Scientist: The target is a DUF302 domain-containing protein from Betaproteobacteria.

Target sequence: MIFSVESDKSFYEASVDLGEVLLRLGFVVLQVDDQGESLRNRGLACDEELKVFAVASPRLTEGLLAIEMRLGLALPWRLSVFTEEGVTRLGFLRPSIVLPALSPRAATLPLAEEFEARLRQAVEEAR

Starting minibinder: DERFRRFFSADFRRAFRKLRSQFRDAARVLAEKGADSPEAQRLFRQFHRGFRRRYSGFDDFMKAQGLSSPAELFLALFRYFRRR

Here is the predicted structure of the unmutated complex.
């Protein structure tokens, strides 16, 4: 269901690098949410780190919505940088699993796989 | 000083090398906000968990060095490597 990789970078360094890679690869970065810091600012406990990048590939979005508008329920796609036992990871839910579950039409899978390949590239380059 | 060097096995060095960025970030926060700050303490805990996960001799090292907390671990390593 997920793709994730471990990184020797700190949470901060991986977060900066992922943002830069996403822009270089032509993603639109719609929002970046520091969820860990948000919880801590509200007085809640979060001893690990979590930052979420909401992204779009407009061309792929156009193609997906032309298949079925309900695919929009899974958009925008999100990538996360987080720590797990003090180890930095980068990852995302796999479009090739999620999108075909929402639309079984044959055209869905190839677009989902193209999207997943570009997300994987971003994570691998930022790692 | 020589007690630290005794634990600098290949496994220790490999584990520390994989955590250099985390160490550097925690050291920066230590310098900027002090060891007692919530942010420094959080980063000390993160470093402690990461080192424990990566270094199989972790418990023996902590015991031999008389270290019992994430802050004690980080500060001992920080003092040692600052002199290098």
């Amino acid at each position: 269901m997920i793709f994730s990789v471990e990184s020797d970078k700190s949470f901060y360094e991986a977060s900066v690098d992922l943002g830069e890679v996403l822009l270089r690869l032509g993603f639109v970065v719609l929002q970046v949410d520091d969820q860990g810091e948000s919880l801590r600012n509200r007085g809640l406990a979060c001893d690990e780190e979590l930052k979420v990048f909401a992204v779009a590939s407009p061309r792929l979005t156009e193609g997906l919505l032309a298949i079925e508008m309900r695919l929009g329920l899974a958009l925008p796609w999100r990538l996360s940088v987080f720590t797990e036992e003090g180890v930095t990871r980068l990852g995302f839910l796999r479009p090739s699993i999620v999108l075909p579950a929402l639309s079984p039409r044959a055209a869905t899978l190839p677009l989902a796989e193209e999207f997943e390949a570009r997300l994987r590239q971003a994570v691998e380059e930022a790692r | 000083d020589e007690r630290f060097r005794r634990f600098f096995s290949a496994d220790f060095r490999r584990a520390f090398r994989k955590l250099r960025s985390q160490f550097r970030d925690a050291a920066r926060v230590l310098a900027e906000k002090g060891a007692d700050s919530p942010e420094a303490q959080r980063l000390f805990r993160q470093f402690h968990r990461g080192f424990r996960r990566r270094y199989s001799g972790f418990d023996d090292f902590m015991k031999a060095q008389g270290l019992s907390s994430p802050a004690e671990l980080f500060l001992a390593l920080f003092r040692y490597f600052r002199r290098r």

Colleague: All structures and outcomes here come from comparing computed predictions, not from measurement.

Scientist: What does Q22N do in the binder's second helix?

Colleague: It is predicted to boost binding and becomes the best design so far. The starting design has no reliable placement on the target, whereas this mutant does. Its shorter amide only grazes target Gly86, which hardly explains the gain.

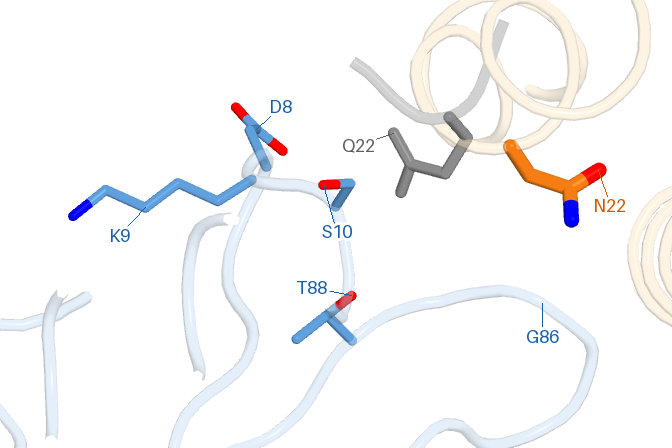
Q22N near target Ser10 and Gly86, with the old side chain gray, the new one orange and target residues blue. Here and below, any dashes link polar atoms that lie close in one sampled model; some don't hold up in repeat predictions, and the text doesn't count them.

Scientist: What about N22L, with Q46R and R54I in helix 3?

Colleague: That is a large predicted loss, with no dependable pose. Binder Gln46 had hydrogen-bonded to target Glu49 and the Asp47 backbone, and binder Arg54 to the target's Glu85 backbone. Disrupting those bonds may matter, but no edit can be singled out.

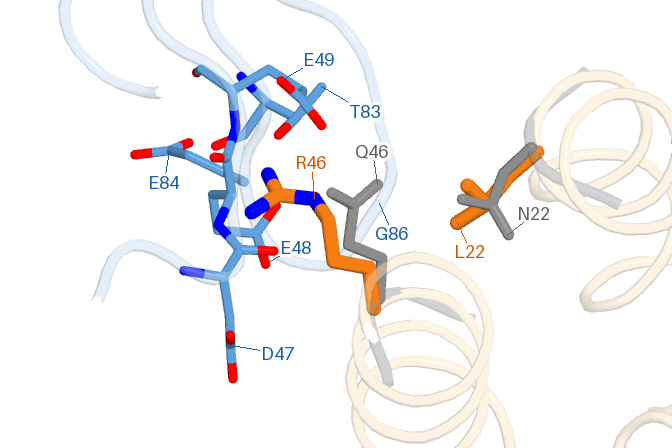
Q46R and N22L overlaid on the earlier pose, near target Asp47, Glu49 and Gly86.

Scientist: And L19A, A31E and S69T?

Colleague: This mutant is a better predicted binder, so all three carry forward. Trimming Leu19 removes its packing against target Gly86, while positions 31 and 69 make no lasting contact. Binder Lys18 shifts from target Glu6 and Val87 to Asp8, and binder Ser21 from Asp8 to Lys9 and Ser10. Helix 2 may be settling differently.

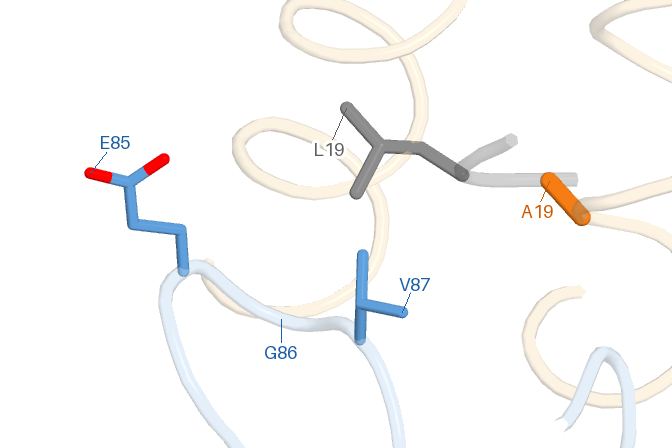
L19A beside target Glu85, Gly86 and Val87.

Scientist: How do S21P, N22G and D25L fare?

Colleague: They are predicted to diminish binding sharply, leaving the placement uncertain. The original residues hydrogen-bond to target Ser10, Glu13 and the Gly86 backbone. The replacements lack polar side chains, and proline and glycine may also destabilize helix 2.

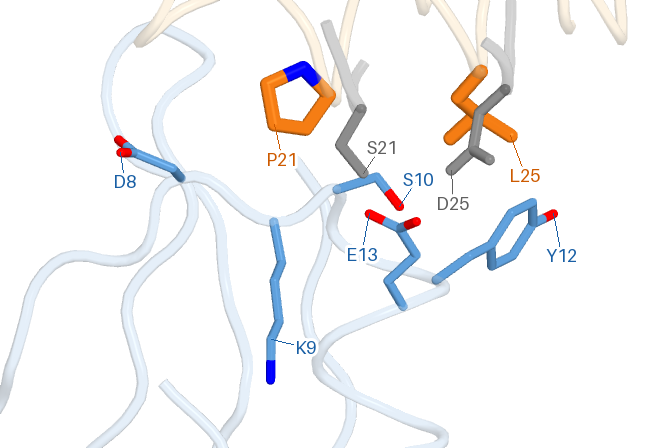
S21P and D25L near target Lys9, Ser10 and Glu13.

Scientist: What happens with K18H, R45E and R49K?

Colleague: The mutant is a far poorer predicted binder. His18 hydrogen-bonds to target Asp8 where lysine made a salt bridge. Glu45 loses contact with target Asp47, and Lys49 keeps a salt bridge only to target Glu48. Reduced charge pairing with these acidic loops is a plausible cause.

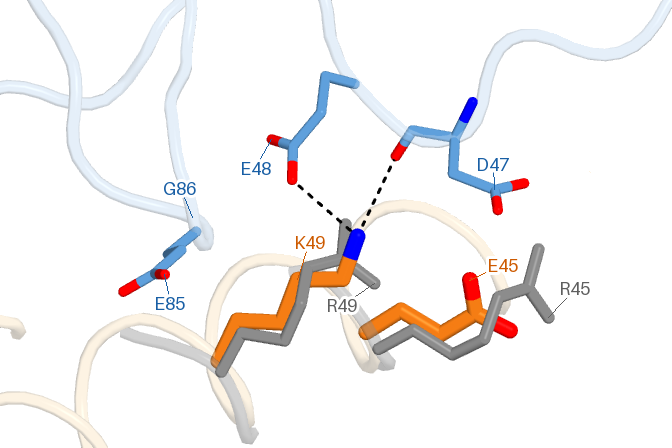
R49K and R45E near target Asp47, Glu48 and Glu85.

Scientist: And N22A alone?

Colleague: It gives a predicted loss. Binder Asn22 rests against target Ser10 and hydrogen-bonds to the Gly86 backbone, whereas alanine merely brushes Ser10. Since glutamine also does worse, both length and polarity seem to count.

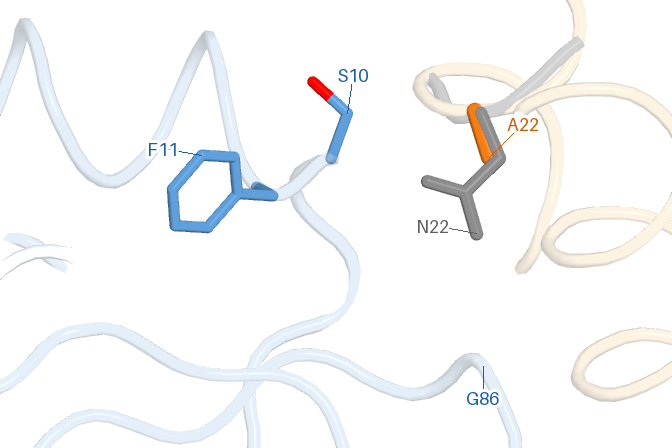
N22A beside target Ser10, Phe11 and Gly86.

Scientist: What about R42K, L43Y and Q46Y in helix 3?

Colleague: They bring a large predicted loss, and no trustworthy pose. All three original residues meet target Glu49: Arg42 through a salt bridge, Gln46 through a hydrogen bond, and Leu43 only faintly. Two bulky rings and a shorter cation may fit that polar patch badly.

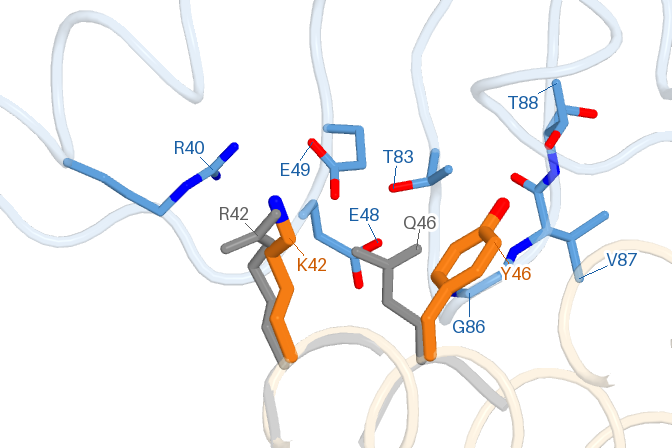
Q46Y and R42K overlaid on the earlier pose, near target Arg40 and Glu49.

Scientist: Suppose the edits are R24Y, R45G and Q46E?

Colleague: Predicted binding diminishes greatly, and the docking becomes unclear. Binder Arg24 only skims target Glu13, but glycine removes the salt bridge from binder Arg45 to target Asp47. Glu46 would also put a negative charge beside target Glu49, probably repelling it.

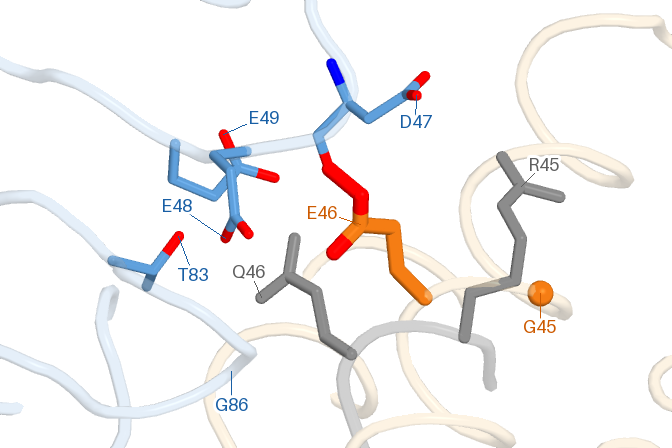
Q46E and R45G near target Asp47, Glu48 and Glu49.

Scientist: And N22S, R42Y and R53K?

Colleague: This is a much poorer predicted binder, without a settled position. Tyrosine cannot replace binder Arg42's salt bridge to target Glu49. Lys53 stays positive but may miss arginine's contacts with target Glu6 and Val87, and Ser22 may fall short of target Gly86.

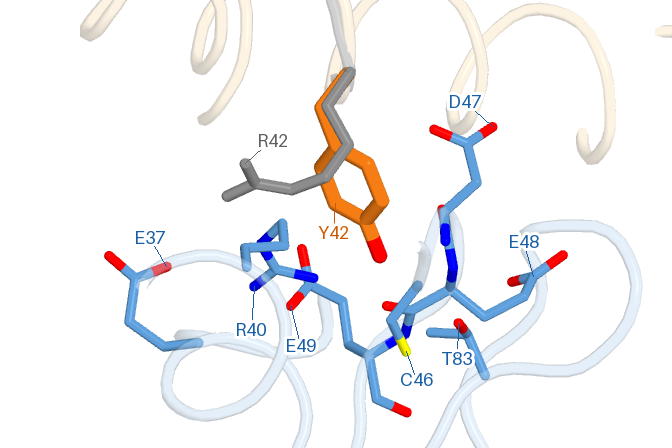
R42Y overlaid on the earlier pose, near target Arg40, Asp47 and Glu49.

Scientist: What do K18R, H48A and Q65A do?

Colleague: They yield a predicted gain and become part of the best design so far. Lys18 paired with target Asp8 alone, while Arg18's broader charged group bridges both Glu6 and Asp8. Binder Arg53 also gains a salt bridge to target Glu85. Positions 48 and 65 make no stable contact, so K18R is the likeliest contributor, though it is not tested alone.

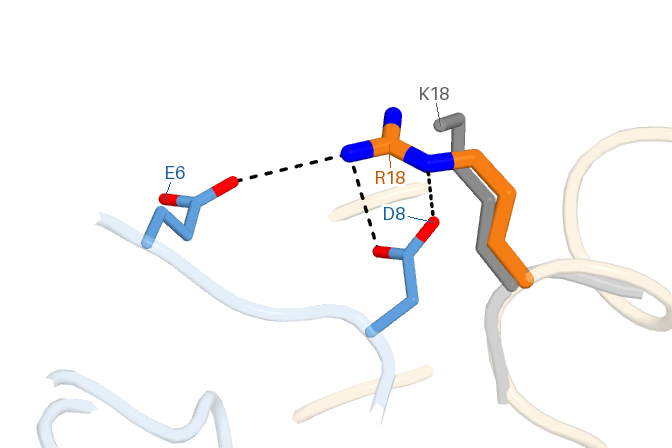
K18R beside target Glu6 and Asp8.

Scientist: How about R5S, A10P and F51M?

Colleague: They are predicted to boost binding, and all are kept. None of these positions holds a target contact before or after. Elsewhere, binder Gln46 trades packing on target Gly86 for hydrogen bonds to Glu49 and the Asp47 backbone, while binder Asn22 and Asp25 lose hydrogen bonds. The contacts leave the gain largely unexplained.

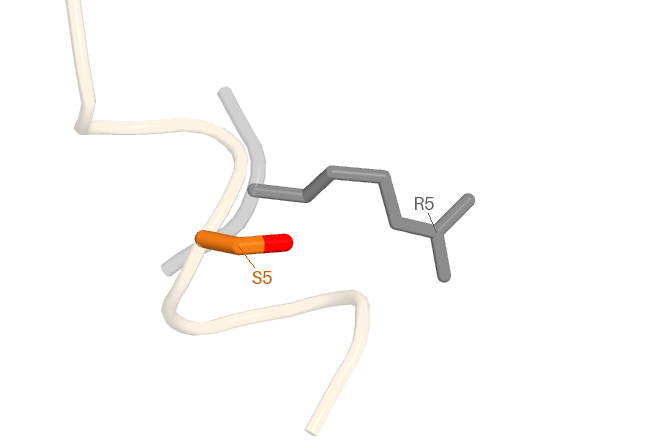
R5S, with no target residue close enough to draw.

Scientist: What does R49Q do by itself?

Colleague: It makes a poorer predicted binder. Arg49 forms salt bridges with target Asp47 and Glu48 and hydrogen-bonds to the Asp47 backbone. Neutral glutamine retains only the packing against target Glu85, suggesting that charge matters here.

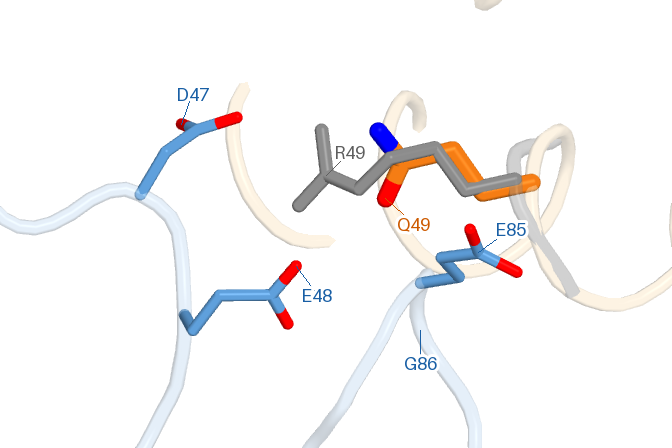
R49Q near target Asp47, Glu48 and Glu85.

Scientist: And R49N?

Colleague: Here the predicted loss is large. Asparagine likewise keeps only the contact with target Glu85, but binder Gln46 and Gly50 also lose their hydrogen bonds to the target backbone at Asp47 and Glu85. That wider disruption may explain why the shorter amide costs more.

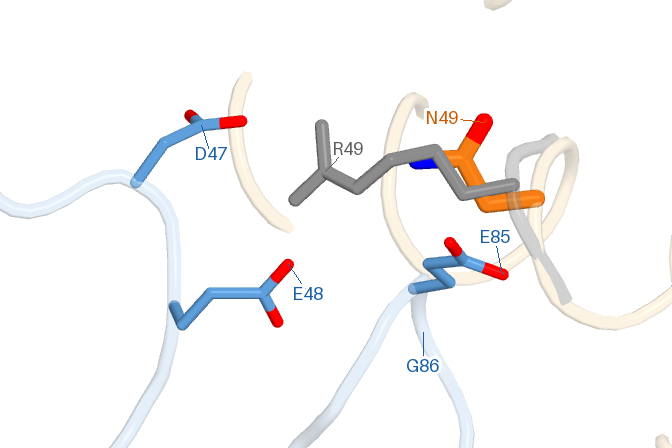
R49N near target Asp47, Glu48 and Glu85.

Scientist: What of R18Y, R45K and R49Y together?

Colleague: They are predicted to diminish binding severely, and no convincing pose emerges. The arginines pair with target Glu6, Asp8, Asp47 and Glu48. Lysine preserves a charge, but the tyrosines cannot form salt bridges, which probably loosens both helices' hold.

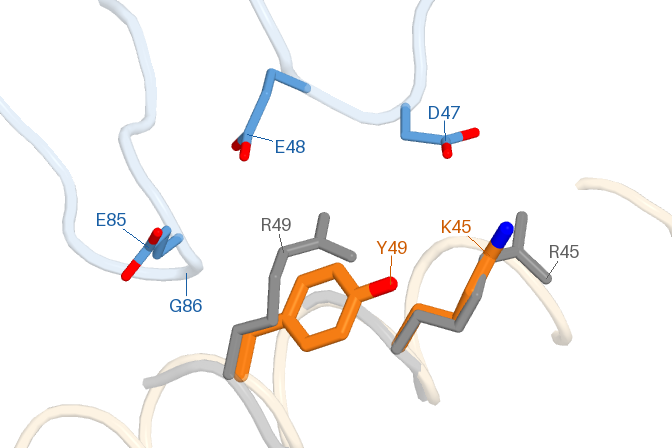
R49Y and R45K near target Asp47, Glu48 and Glu85.

Scientist: How does R42E fare alone?

Colleague: It is a far poorer predicted binder, with no reliable placement. Binder Arg42 lies near target Arg40, so reversing its charge might look helpful. However, it also bridges to target Glu49 and lies against Asp47, and those acids apparently matter more.

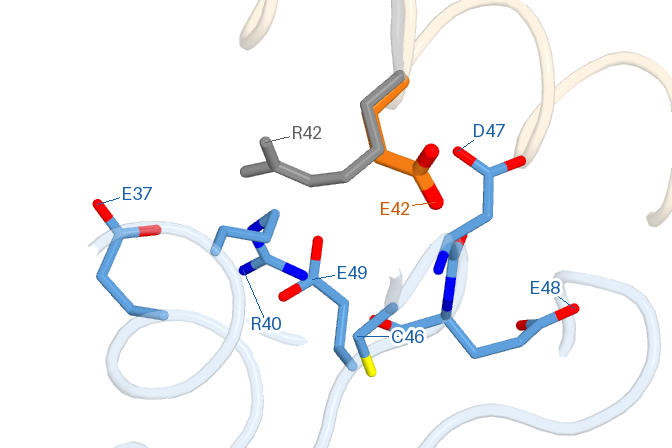
R42E overlaid on the earlier pose, near target Arg40, Asp47 and Glu49.

Scientist: And N22D, R42Q and L43Y?

Colleague: The result is a heavy predicted loss and an uncertain pose. Gln42 cannot keep the salt bridge to target Glu49, and Tyr43 adds bulk nearby. Asp22 brings negative charge to a largely acidic site, where asparagine touched target Ser10. Any of these could contribute.

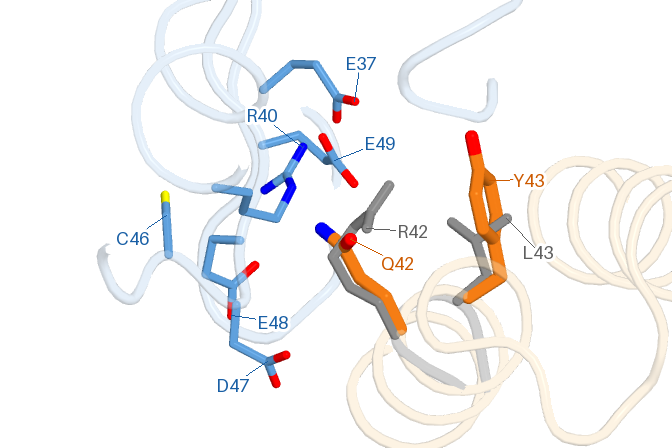
R42Q and L43Y overlaid on the earlier pose, near target Arg40 and Glu49.

Scientist: What about R18W, S21D and R42K?

Colleague: Predicted binding diminishes steeply, and the mutant cannot be placed with confidence. Trp18 forfeits the salt bridges to target Glu6 and Asp8, while Asp21 would face target Glu13 with like charge. Lys42 appears only alongside other edits, so its own effect is unknown.

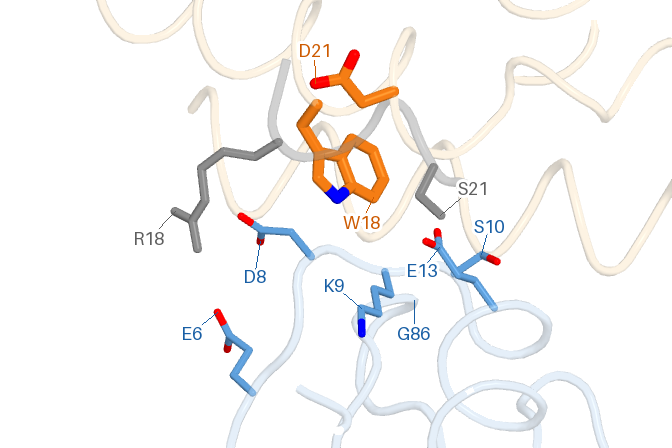
S21D and R18W overlaid on the earlier pose, near target Glu6, Asp8 and Glu13.

Scientist: And S21R, D25L and R49K?

Colleague: That mutant shows a predicted loss. Arg21 lies against target Lys9 and Glu13 but lacks serine's hydrogen bonds to Ser10 and Glu13. Leu25 still touches target Ser10. Lys49 keeps the salt bridges to target Asp47 and Glu48 but drops the backbone hydrogen bond. Binder Arg24 also loses its salt bridge to target Glu13, so the cost may be shared.

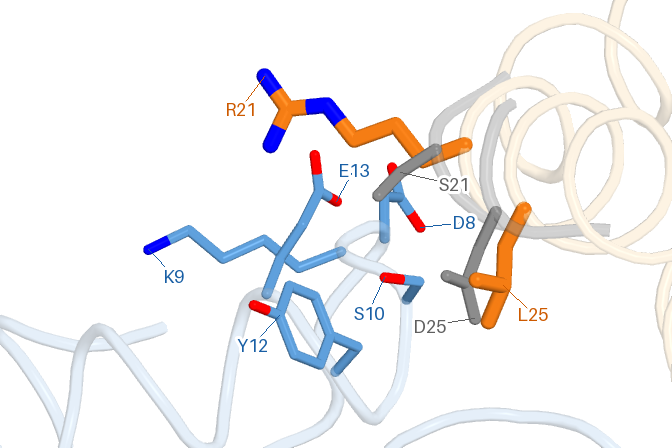
S21R and D25L near target Lys9, Ser10 and Glu13.

Scientist: Which design is best overall?

Colleague: The one carrying Q22N, L19A, A31E, S69T, K18R, H48A, Q65A, R5S, A10P and F51M. It is a far better predicted binder than the start, with a confidently modelled interface.

Final sequence: DERFSRFFSPDFRRAFRRARSNFRDAARVLEEKGADSPEAQRLFRQFARGMRRRYSGFDDFMKAAGLSTPAELFLALFRYFRRR

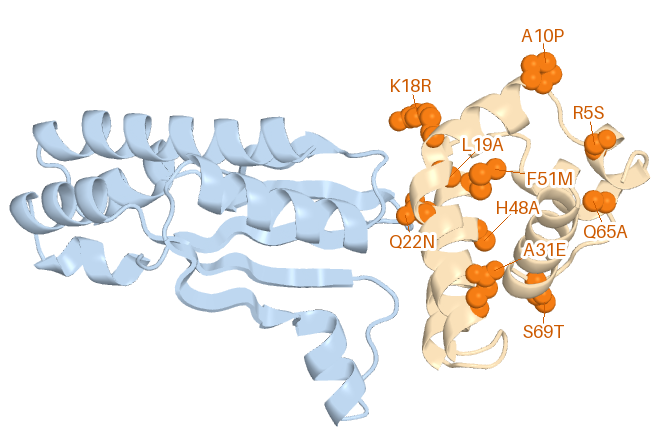
The final complex, with the target pale blue, the binder pale orange and side chains that differ from the start as orange spheres.

Scientist: So what does this target want from a binder?

Colleague: The predictions favor arginines along helices 2 and 3, facing the target's acids. Binder Arg18 pairs with target Glu6 and Asp8, Arg24 with Glu13, Arg42 with Glu49, Arg45 with Asp47, Arg49 with Asp47 and Glu48, Arg53 with Glu6 and Glu85, and Arg54 with Asp8. Single edits support Arg42 and Arg49 most directly.

Between these charges, they favor neutral polar side chains: binder Ser21 and Asn22 against target Ser10, and binder Gln46 bonding to target Glu49 and the Asp47 backbone. Binder Gly50 adds a backbone hydrogen bond to target Glu85.

They disfavor glutamate at binder position 42, neutral amides at 49, and alanine or glutamine at 22. Less directly, combined edits argue against acids at 21, 45 and 46, aromatic rings in place of the arginines, and helix breakers in the contacting stretch of helix 2.